# A minibinder for a CesT family chaperone

The target is a CesT family type III secretion system chaperone from Pseudomonas entomophila.

Target sequence: MKSVFYSEVLRLHEHVGLSYEGSARDLDFAISVDGKFSVRLTECPTDYLVMSSVLSEVRADLALSLMRLNLVDEVASQYVFAVTSAGERLVIWRRMSEEDLKHHSLRDVFDEFADKCDAVLVGLNAPCC

The site is a stretch of β-sheet with a neighboring helix and loops. The starting binder, 63 residues long, sets its second helix beside the site and runs a long loop across the sheet.

Starting binder: SLRELMREYGLEPLSEEYVFESISRNAQVVDENGIPPTSPEELARVVREHPELYRPAIERLRQ

A model of the two together, with the target as the first chain:
């Protein structure tokens, strides 16, 4: 019953001042960050917990530029820039295995991910960008 | 299917599981909820719909 994913999800909710009311299995929930974006966590059949945020509509050339960063270094970043299937919205996602969570708490991963999402949104709204 | 796609790209010596894991860990097309493909069938469909986005990943597997 108490998987590593479930235990970490409970701790994440306590950390952000919420109570997790969902199922202990097939975890799927979202947390709103400052009303600016939502971070979704979904337990996938591949035994990964996927953390993702659908951020905003973006121009195709900017989306391609950001997705080029996915190819820079196999070790440099655990974040993946992506687009929705219609190609209209920018997404950032990453995944965690149970082994990953033995070394990094989900709350720390969430805080880092949320900071990344915020930084990207700030960059997208900057006048010189 | 993913196996058919692998045949088209000359990846047949590799296992389907290996190809799925290698491509899906950096999936650049996700569903409307931001979730990457979760099955070989879903991945194959997405790659066929967006071949230009996935060509670099496929080329790395051919090495």
């Amino acid at each position: 019953m108490k998987s590593v994913f479930y235990s970490e999800v409970l701790r994440l909710h306590e950390h952000v001042g919420l109570s997790y009311e969902g199922s202990a299995r097939d975890l799927d929930f979202a947390i709103s960050v400052d009303g600016k974006f939502s971070v979704r966590l979904t337990e996938c059949p591949t035994d990964y917990l996927v953390m993702s945020s659908v951020l905003s509509e973006v121009r195709a050339d900017l989306a391609l530029s950001l997705m080029r960063l996915n190819l820079v270094d196999e070790v440099a970043s655990q974040y993946v820039f992506a687009v929705t299937s219609a190609g209209e919205r920018l997404v950032i996602w990453r995944r965690m295995s149970e082994e990953d969570l033995k070394h990094h708490s989900l709350r720390d991963v969430f805080d880092e991910f949320a900071d990344k999402c915020d930084a990207v949104l700030v960059g997208l709204n900057a006048p010189c960008c | 299917s993913l196996r058919e796609l692998m045949r088209e790209y000359g990846l047949e010596p590799l296992s389907e599981e290996y190809v799925f894991e290698s491509i899906s860990r950096n999936a650049q097309v996700v569903d409307e909820n931001g979730i990457p493909p979760t099955s070989p069938e879903e991945l194959a469909r997405v790659v066929r719909e967006h071949p230009e986005l996935y060509r670099p990943a496929i080329e790395r597997l051919r090495q």

All structures and effects here come from computation, and none has been measured in an experiment. Each trial mutates the parent, meaning the best binder so far, and is compared with it.

## The loop beside the target's Val83

Trial 1 is Q28P. Binder Gln28 rests against target Met67, hydrogen bonds to Asn70 and pairs its backbone with Val83. Predicted affinity rises, and the variant becomes the parent. Pro28 keeps only the backbone pairing, while binder Val30 gains contact with target Trp93 and binder His50 with target Ser85. Proline restricts backbone rotation, so it may hold the loop in a shape that suits the sheet.

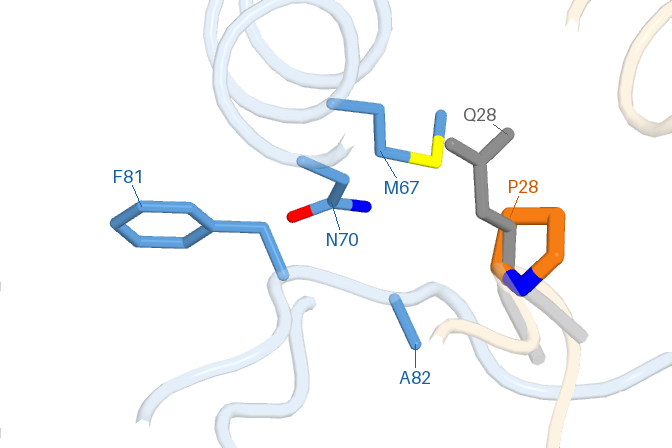
Q28P near target Met67, Asn70, Phe81 and Ala82, with the old side chain gray, the new one orange and target residues blue. Only one of the repeated predictions is pictured each time, with dashes for its possible hydrogen bonds; the text counts only contacts that most of the models share.

Trial 2 combines A27P with the reversion P28Q. The backbone of binder Ala27 hydrogen bonds to target Trp93, and that of Pro28 to target Val83. Computed binding goes down sharply, and no reliable bound arrangement emerges. The reversion surrenders the earlier gain, and proline at 27 may also distort the loop.

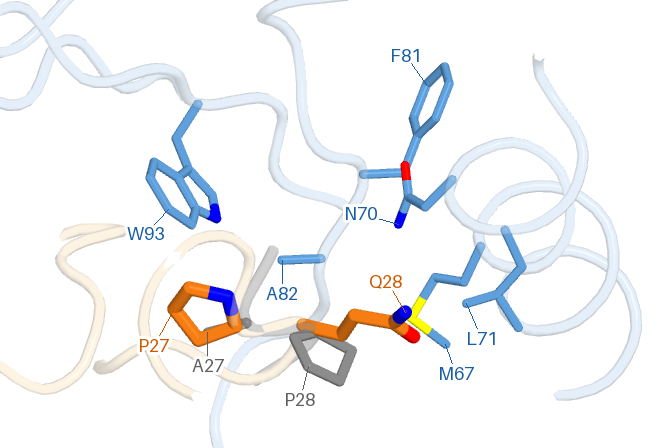
A27P and P28Q near target Met67, Asn70 and Trp93.

Trial 3, P28Y, replaces the proline paired with target Val83 by a large aromatic residue. It is predicted to impair binding severely. Tyr28 keeps the pairing and reaches target Met67 and Asn70, but binder Phe20, Glu21 and Val30 lose contacts with target Thr46, Tyr48 and Trp93, respectively. Loop shape seems to matter more here than added side-chain contact.

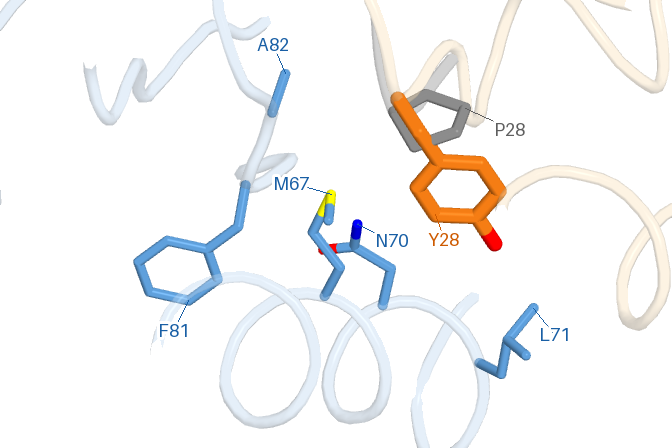
P28Y near target Met67, Asn70 and Leu71.

## Helix 3, the central loop and its flanks

Trial 4 is E49Q, at a helix 3 glutamate with no lasting target contact. Predicted affinity is essentially unchanged, and the parent stays. Gln49 also remains clear of the target, which probably explains why the charge is dispensable. Binder Ile35 picks up target Val50 without evident benefit.

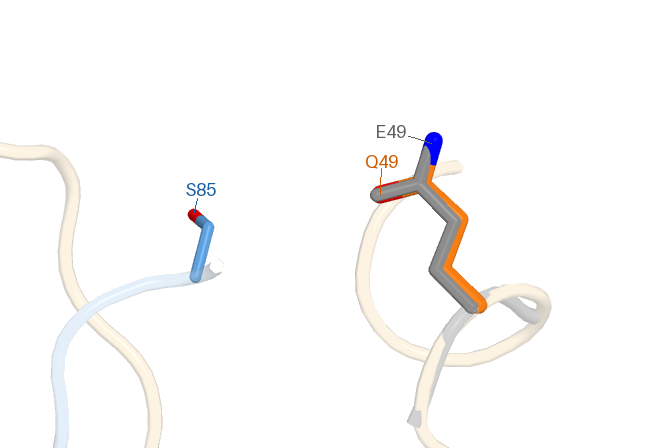
E49Q near target Ser85.

Trial 5 is V30D. Binder Val30 nestles against target Ala82, Val91 and Trp93, and its backbone bonds to Val83 and Ser85. Predicted affinity falls steeply, and the binder cannot be placed with confidence. The likely cause is the cost of stripping water from a carboxylate to bury it in a nonpolar patch.

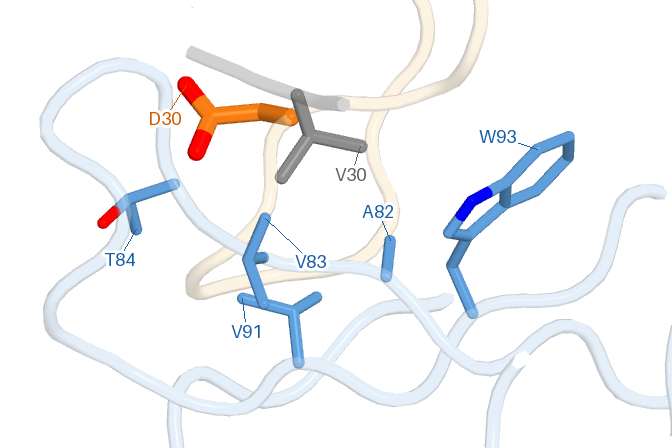
V30D, laid onto the parent's pose, among target Ala82, Val91 and Trp93.

Trial 6 pairs S24H with A27I. Binder Ser24 grazes target Trp93 and Arg95, and Ala27 makes its backbone bond to Trp93. The pair is expected to hurt badly, and the model settles on no dependable complex. Both side chains grow, so crowding near Trp93 is plausible, though neither can be blamed alone.

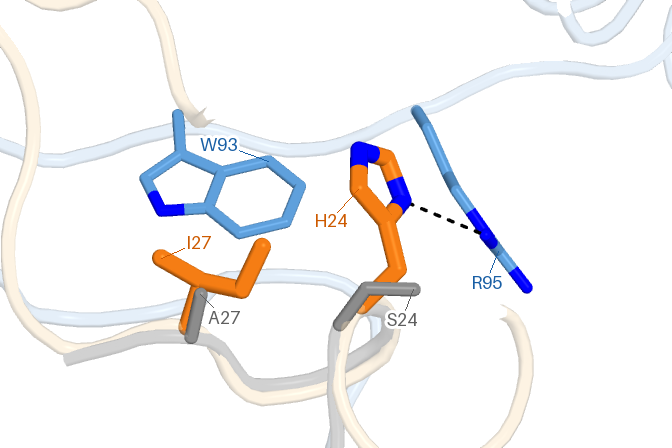
S24H and A27I near target Trp93 and Arg95.

Trial 7, E32S, shortens a loop residue that only brushes target Val54. Computed binding holds about level, so the parent is retained. Ser32 lightly touches target Val54 and Thr84, suggesting an edge position where the negative charge contributes little.

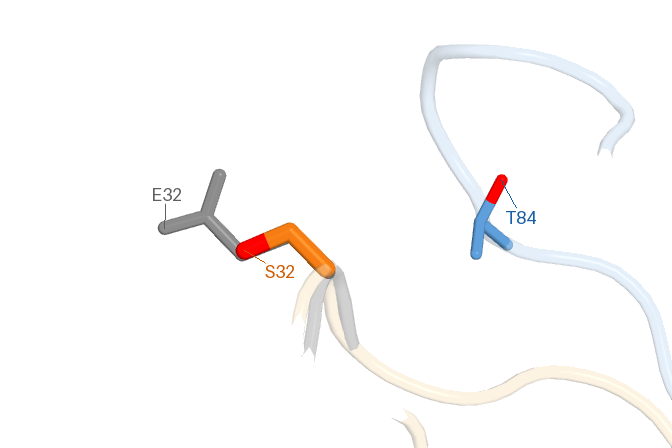
E32S beside target Thr84.

Trial 8 brings together V29P and R60L. Binder Val29 leans on target Ser85, while Arg60 in helix 4 hydrogen bonds to the backbone of target Leu71. Computed binding goes far down, with no trustworthy placement of the binder. Proline could bend the segment that pairs with the sheet, and leucine cannot make arginine's side-chain hydrogen bond. Either may be responsible.

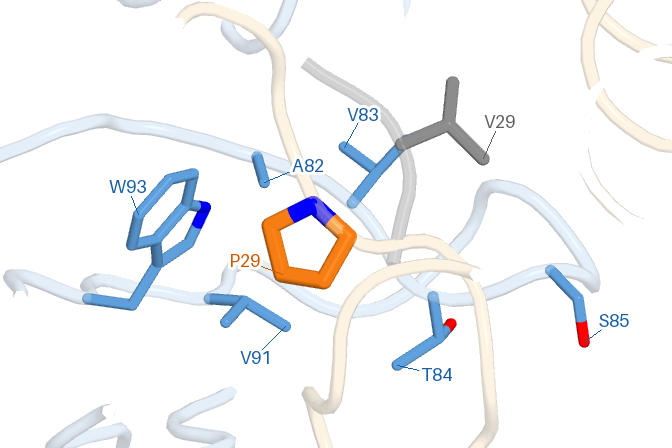
V29P near target Val83, Thr84 and Ser85.

Trial 9 makes A27V, E32R and I35T. Binder Ala27 bonds to target Trp93, Glu32 skims target Val54, and Ile35 lies against target Thr42. The set is predicted to impair binding greatly, and the bound arrangement becomes uncertain. Every replacement of Ala27 so far accompanies a large loss, hinting at limited room, but each comes with other mutations.

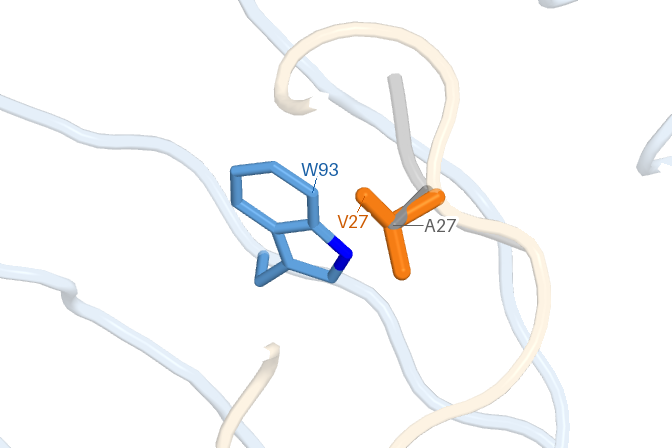
A27V beside target Trp93.

Trial 10 comprises R25D, P28V and I35L. Binder Arg25 sits near the like charge of target Arg95, Pro28 pairs with target Val83, and Ile35 contacts target Thr42. Predicted affinity falls a long way. Asp25 forms a salt bridge with target Arg95, Val28 adds target Met67, Leu35 adds target Val50, and Ala27 settles against target Trp93. However, binder Glu21 loses its bonds to target Tyr48 and Arg95, and Phe20 leaves target Thr46. The new salt bridge may merely displace the old one, and losing proline may loosen the loop.

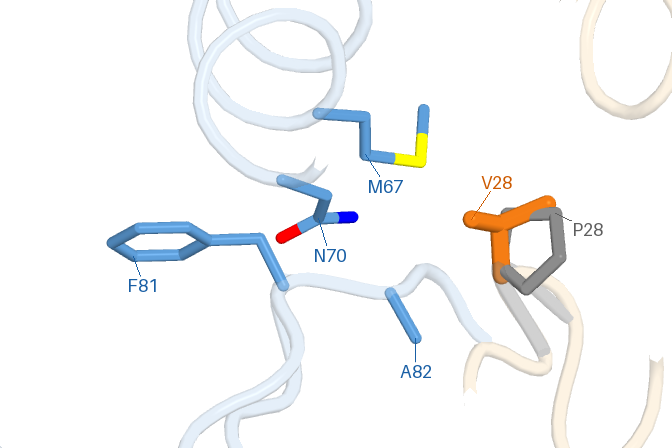
P28V near target Met67, Asn70 and Ala82.

## The rim and the outlying scaffold

Trial 11 joins N26R and A57V. Binder Asn26, at the end of helix 2, has only glancing contact with target Asn70, Leu71, Val80 and Trp93, and Ala57 just reaches target Leu71. Computed binding goes up, and both mutations pass into the new parent.

Arg26 hydrogen bonds to the backbones of target Asn70, Ser77 and Tyr79 and lies along Val80, whereas Val57 has no persistent contact. Binder Ile35 also gains target Val50, and Arg60 gains target Glu74. Arginine's reach and multiple donors suit backbone carbonyls, making it the likelier contributor, although it is not tested alone.

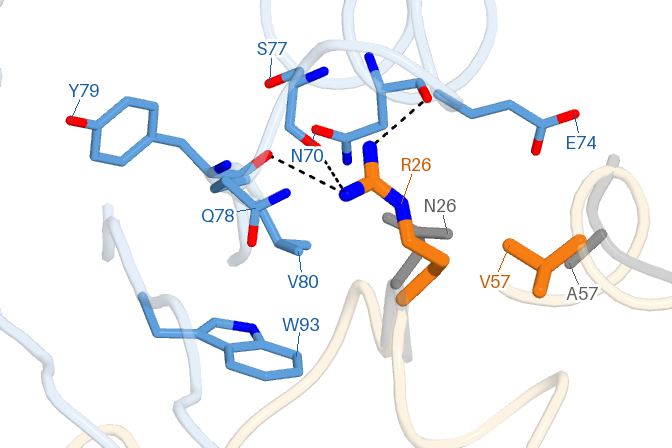
N26R and A57V, with target Asn70, Ser77, Tyr79 and Val80.

Trial 12 is P13G with V47I, in an early loop and helix 3, where neither residue regularly meets the target. Predicted affinity stays about the same, and neither mutation is kept. Gly13 and Ile47 likewise stay off the interface, presumably explaining the tolerance.

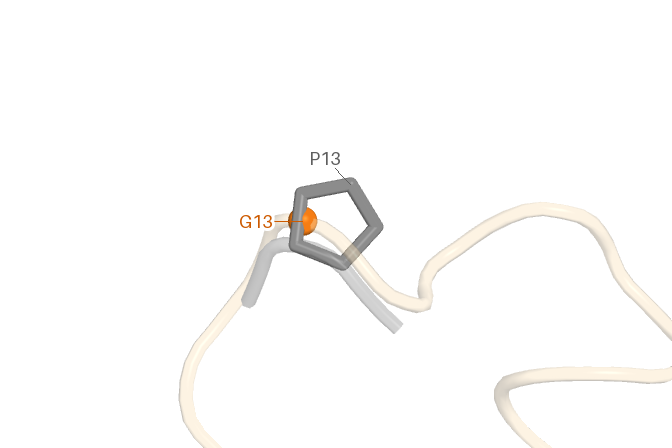
P13G, with no target residue close enough to draw.

Trial 13 introduces S22R, V46A and L61A in helices 2, 3 and 4, all at positions without sustained target contact. The combination is predicted to improve binding and becomes the parent. The new residues do not engage the target either. Binder Arg60 loses its contact and salt bridge with target Glu74, and Val30 loses a hydrogen bond to target Ser85, though their backbones stay paired. These contacts do not explain the gain, which might come from the binder's own fold.

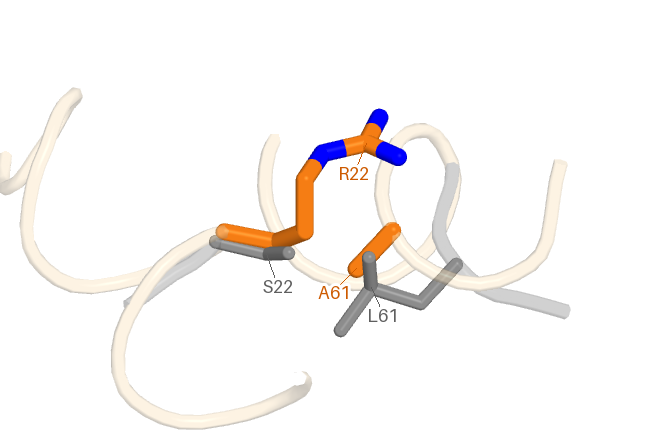
S22R and L61A, with no target residue within drawing range.

## Helix 2 and the loop across the sheet

Trial 14 combines R25M, N33Q and P36F. Binder Arg25 is near target Arg95, Asn33 touches and hydrogen bonds to target Arg40, and Pro36 sits on target Val50 and Trp93. Together they are expected to hurt considerably. Met25 makes only faint contacts, and Gln33 still touches Arg40 but loses the hydrogen bond. Phe36 adds target Cys44, while binder Phe20 loses target Thr46. The lost bond or a bulkier, less constrained loop may outweigh any relief from charge repulsion.

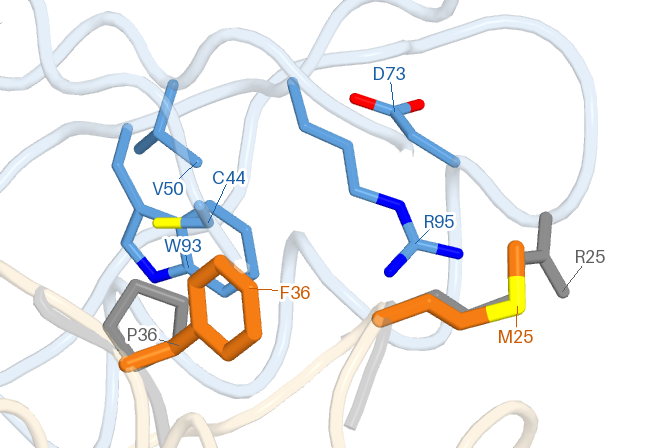
R25M and P36F near target Cys44, Val50, Trp93 and Arg95.

Trial 15 makes E21F, R26S and E32P. Binder Glu21 bonds to target Tyr48 and Arg95, Arg26 holds the target backbone at Asn70, Ser77 and Tyr79, and Glu32 now rests on target Thr84. Predicted affinity falls heavily, and no convincing complex is modelled. Phenylalanine cannot form the salt bridge, serine lacks arginine's reach, and proline constrains the loop, so several causes are possible.

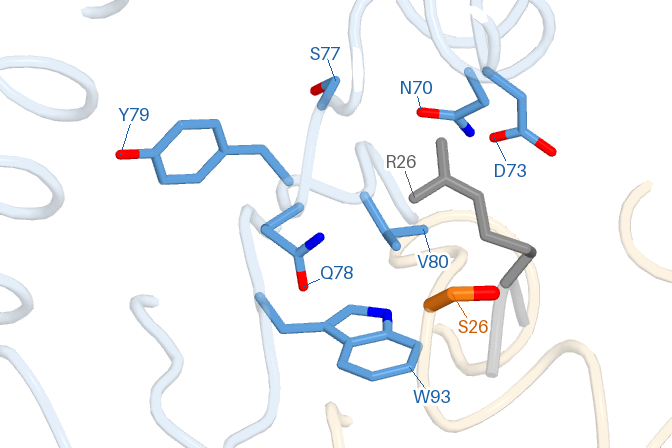
R26S, laid onto the parent's pose, near target Asn70, Ser77, Tyr79 and Val80.

Trial 16 comprises E21Q, D31H and P36L. Binder Glu21 engages target Tyr48 and Arg95, Asp31 grazes target Thr84, and Pro36 covers target Val50 and Trp93. Computed binding goes down markedly. His31 and Leu36 keep their predecessors' contacts, but Gln21 only skims target Thr46 and Arg95. Binder Glu32 and Asn33 gain hydrogen bonds, yet Phe20 loses target Thr46 and Val30 loses target Ala82 and Trp93. The missing charge at 21 and a reshaped loop are both plausible causes.

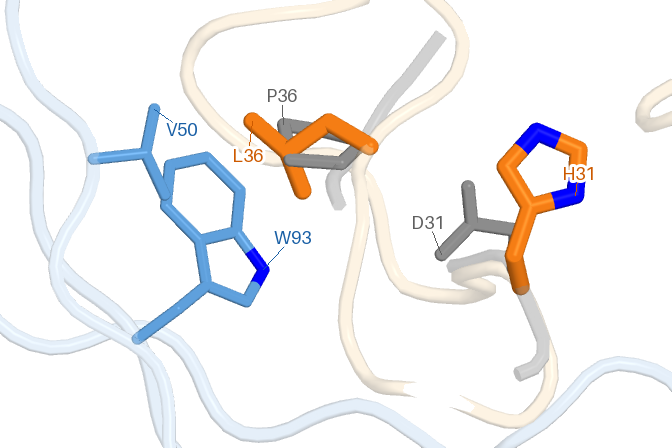
D31H and P36L, with target Val50 and Trp93.

Trial 17 pairs the reversion R26N with P28I. Binder Arg26 bonds to the target backbone and lies along Val80, while Pro28 pairs with target Val83. The mutations are predicted to impair binding strongly. Ile28 preserves the pairing, but Asn26 merely brushes target Val80 and Trp93. Binder Glu21 loses target Tyr48 and Val30 loses target Trp93, as with P28Y. This fits a role for both arginine and proline without separating them.

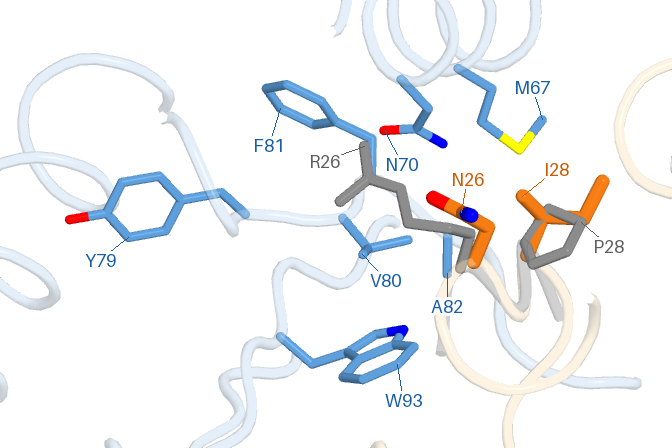
R26N and P28I near target Met67, Asn70, Tyr79 and Val80.

Trial 18 is E21D with V30E. Binder Glu21 reaches target Tyr48 and Arg95, and Val30 fills the patch formed by target Ala82, Val91 and Trp93. Predicted affinity falls drastically. The binder shifts, and neither new residue keeps a stable target contact. Binder Phe20, Arg26 and His50 lose contacts with target Thr46, Tyr79 and Ser85, respectively. As with V30D, the patch probably rejects a charge, and Asp21 may also be too short for its partners.

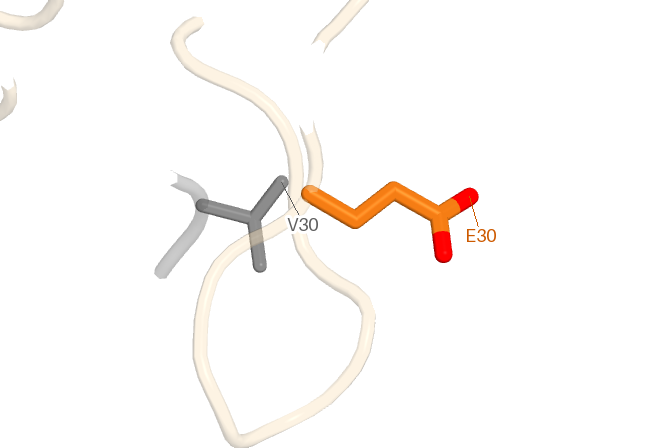
V30E, with the parent laid onto the new pose and no target residue close enough to draw.

## The whole interface

The best design comes from trial 13 and carries S22R, N26R, Q28P, V46A, A57V and L61A. Its predicted affinity is far above that of the start, and its interface is modelled with confidence.

Final binder: SLRELMREYGLEPLSEEYVFERISRRAPVVDENGIPPTSPEELARAVREHPELYRPVIERARQ

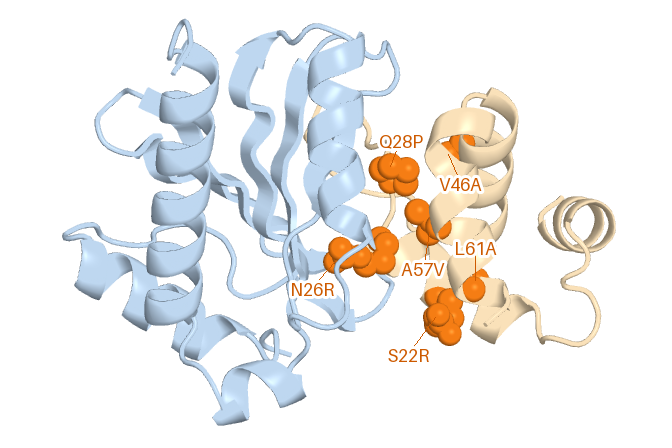
The final complex, with the target pale blue, the binder pale orange and side chains that differ from the start as orange spheres.

The predictions favor a loop whose backbone pairs with target Val83 and Ser85, with proline at binder position 28 and a compact nonpolar valine at 30 against target Ala82, Val91 and Trp93. These two preferences have single-mutation support.

On evidence from combined mutations, they also favor arginine at 26 for the target's backbone carbonyls, glutamate at 21 for target Tyr48 and Arg95, a small residue at 27, asparagine at 33 for target Arg40, and proline at 36 over target Val50 and Trp93. Binder Phe20, Val29, Ile35, Thr38, His50, Leu53, Pro56 and Arg60 complete the modelled interface, while positions 13, 32, 47 and 49 tolerate the substitutions tried in the neutral trials.

The predictions argue against an acidic residue at 30, added bulk at 27, and giving up the loop's prolines for extra side-chain contact.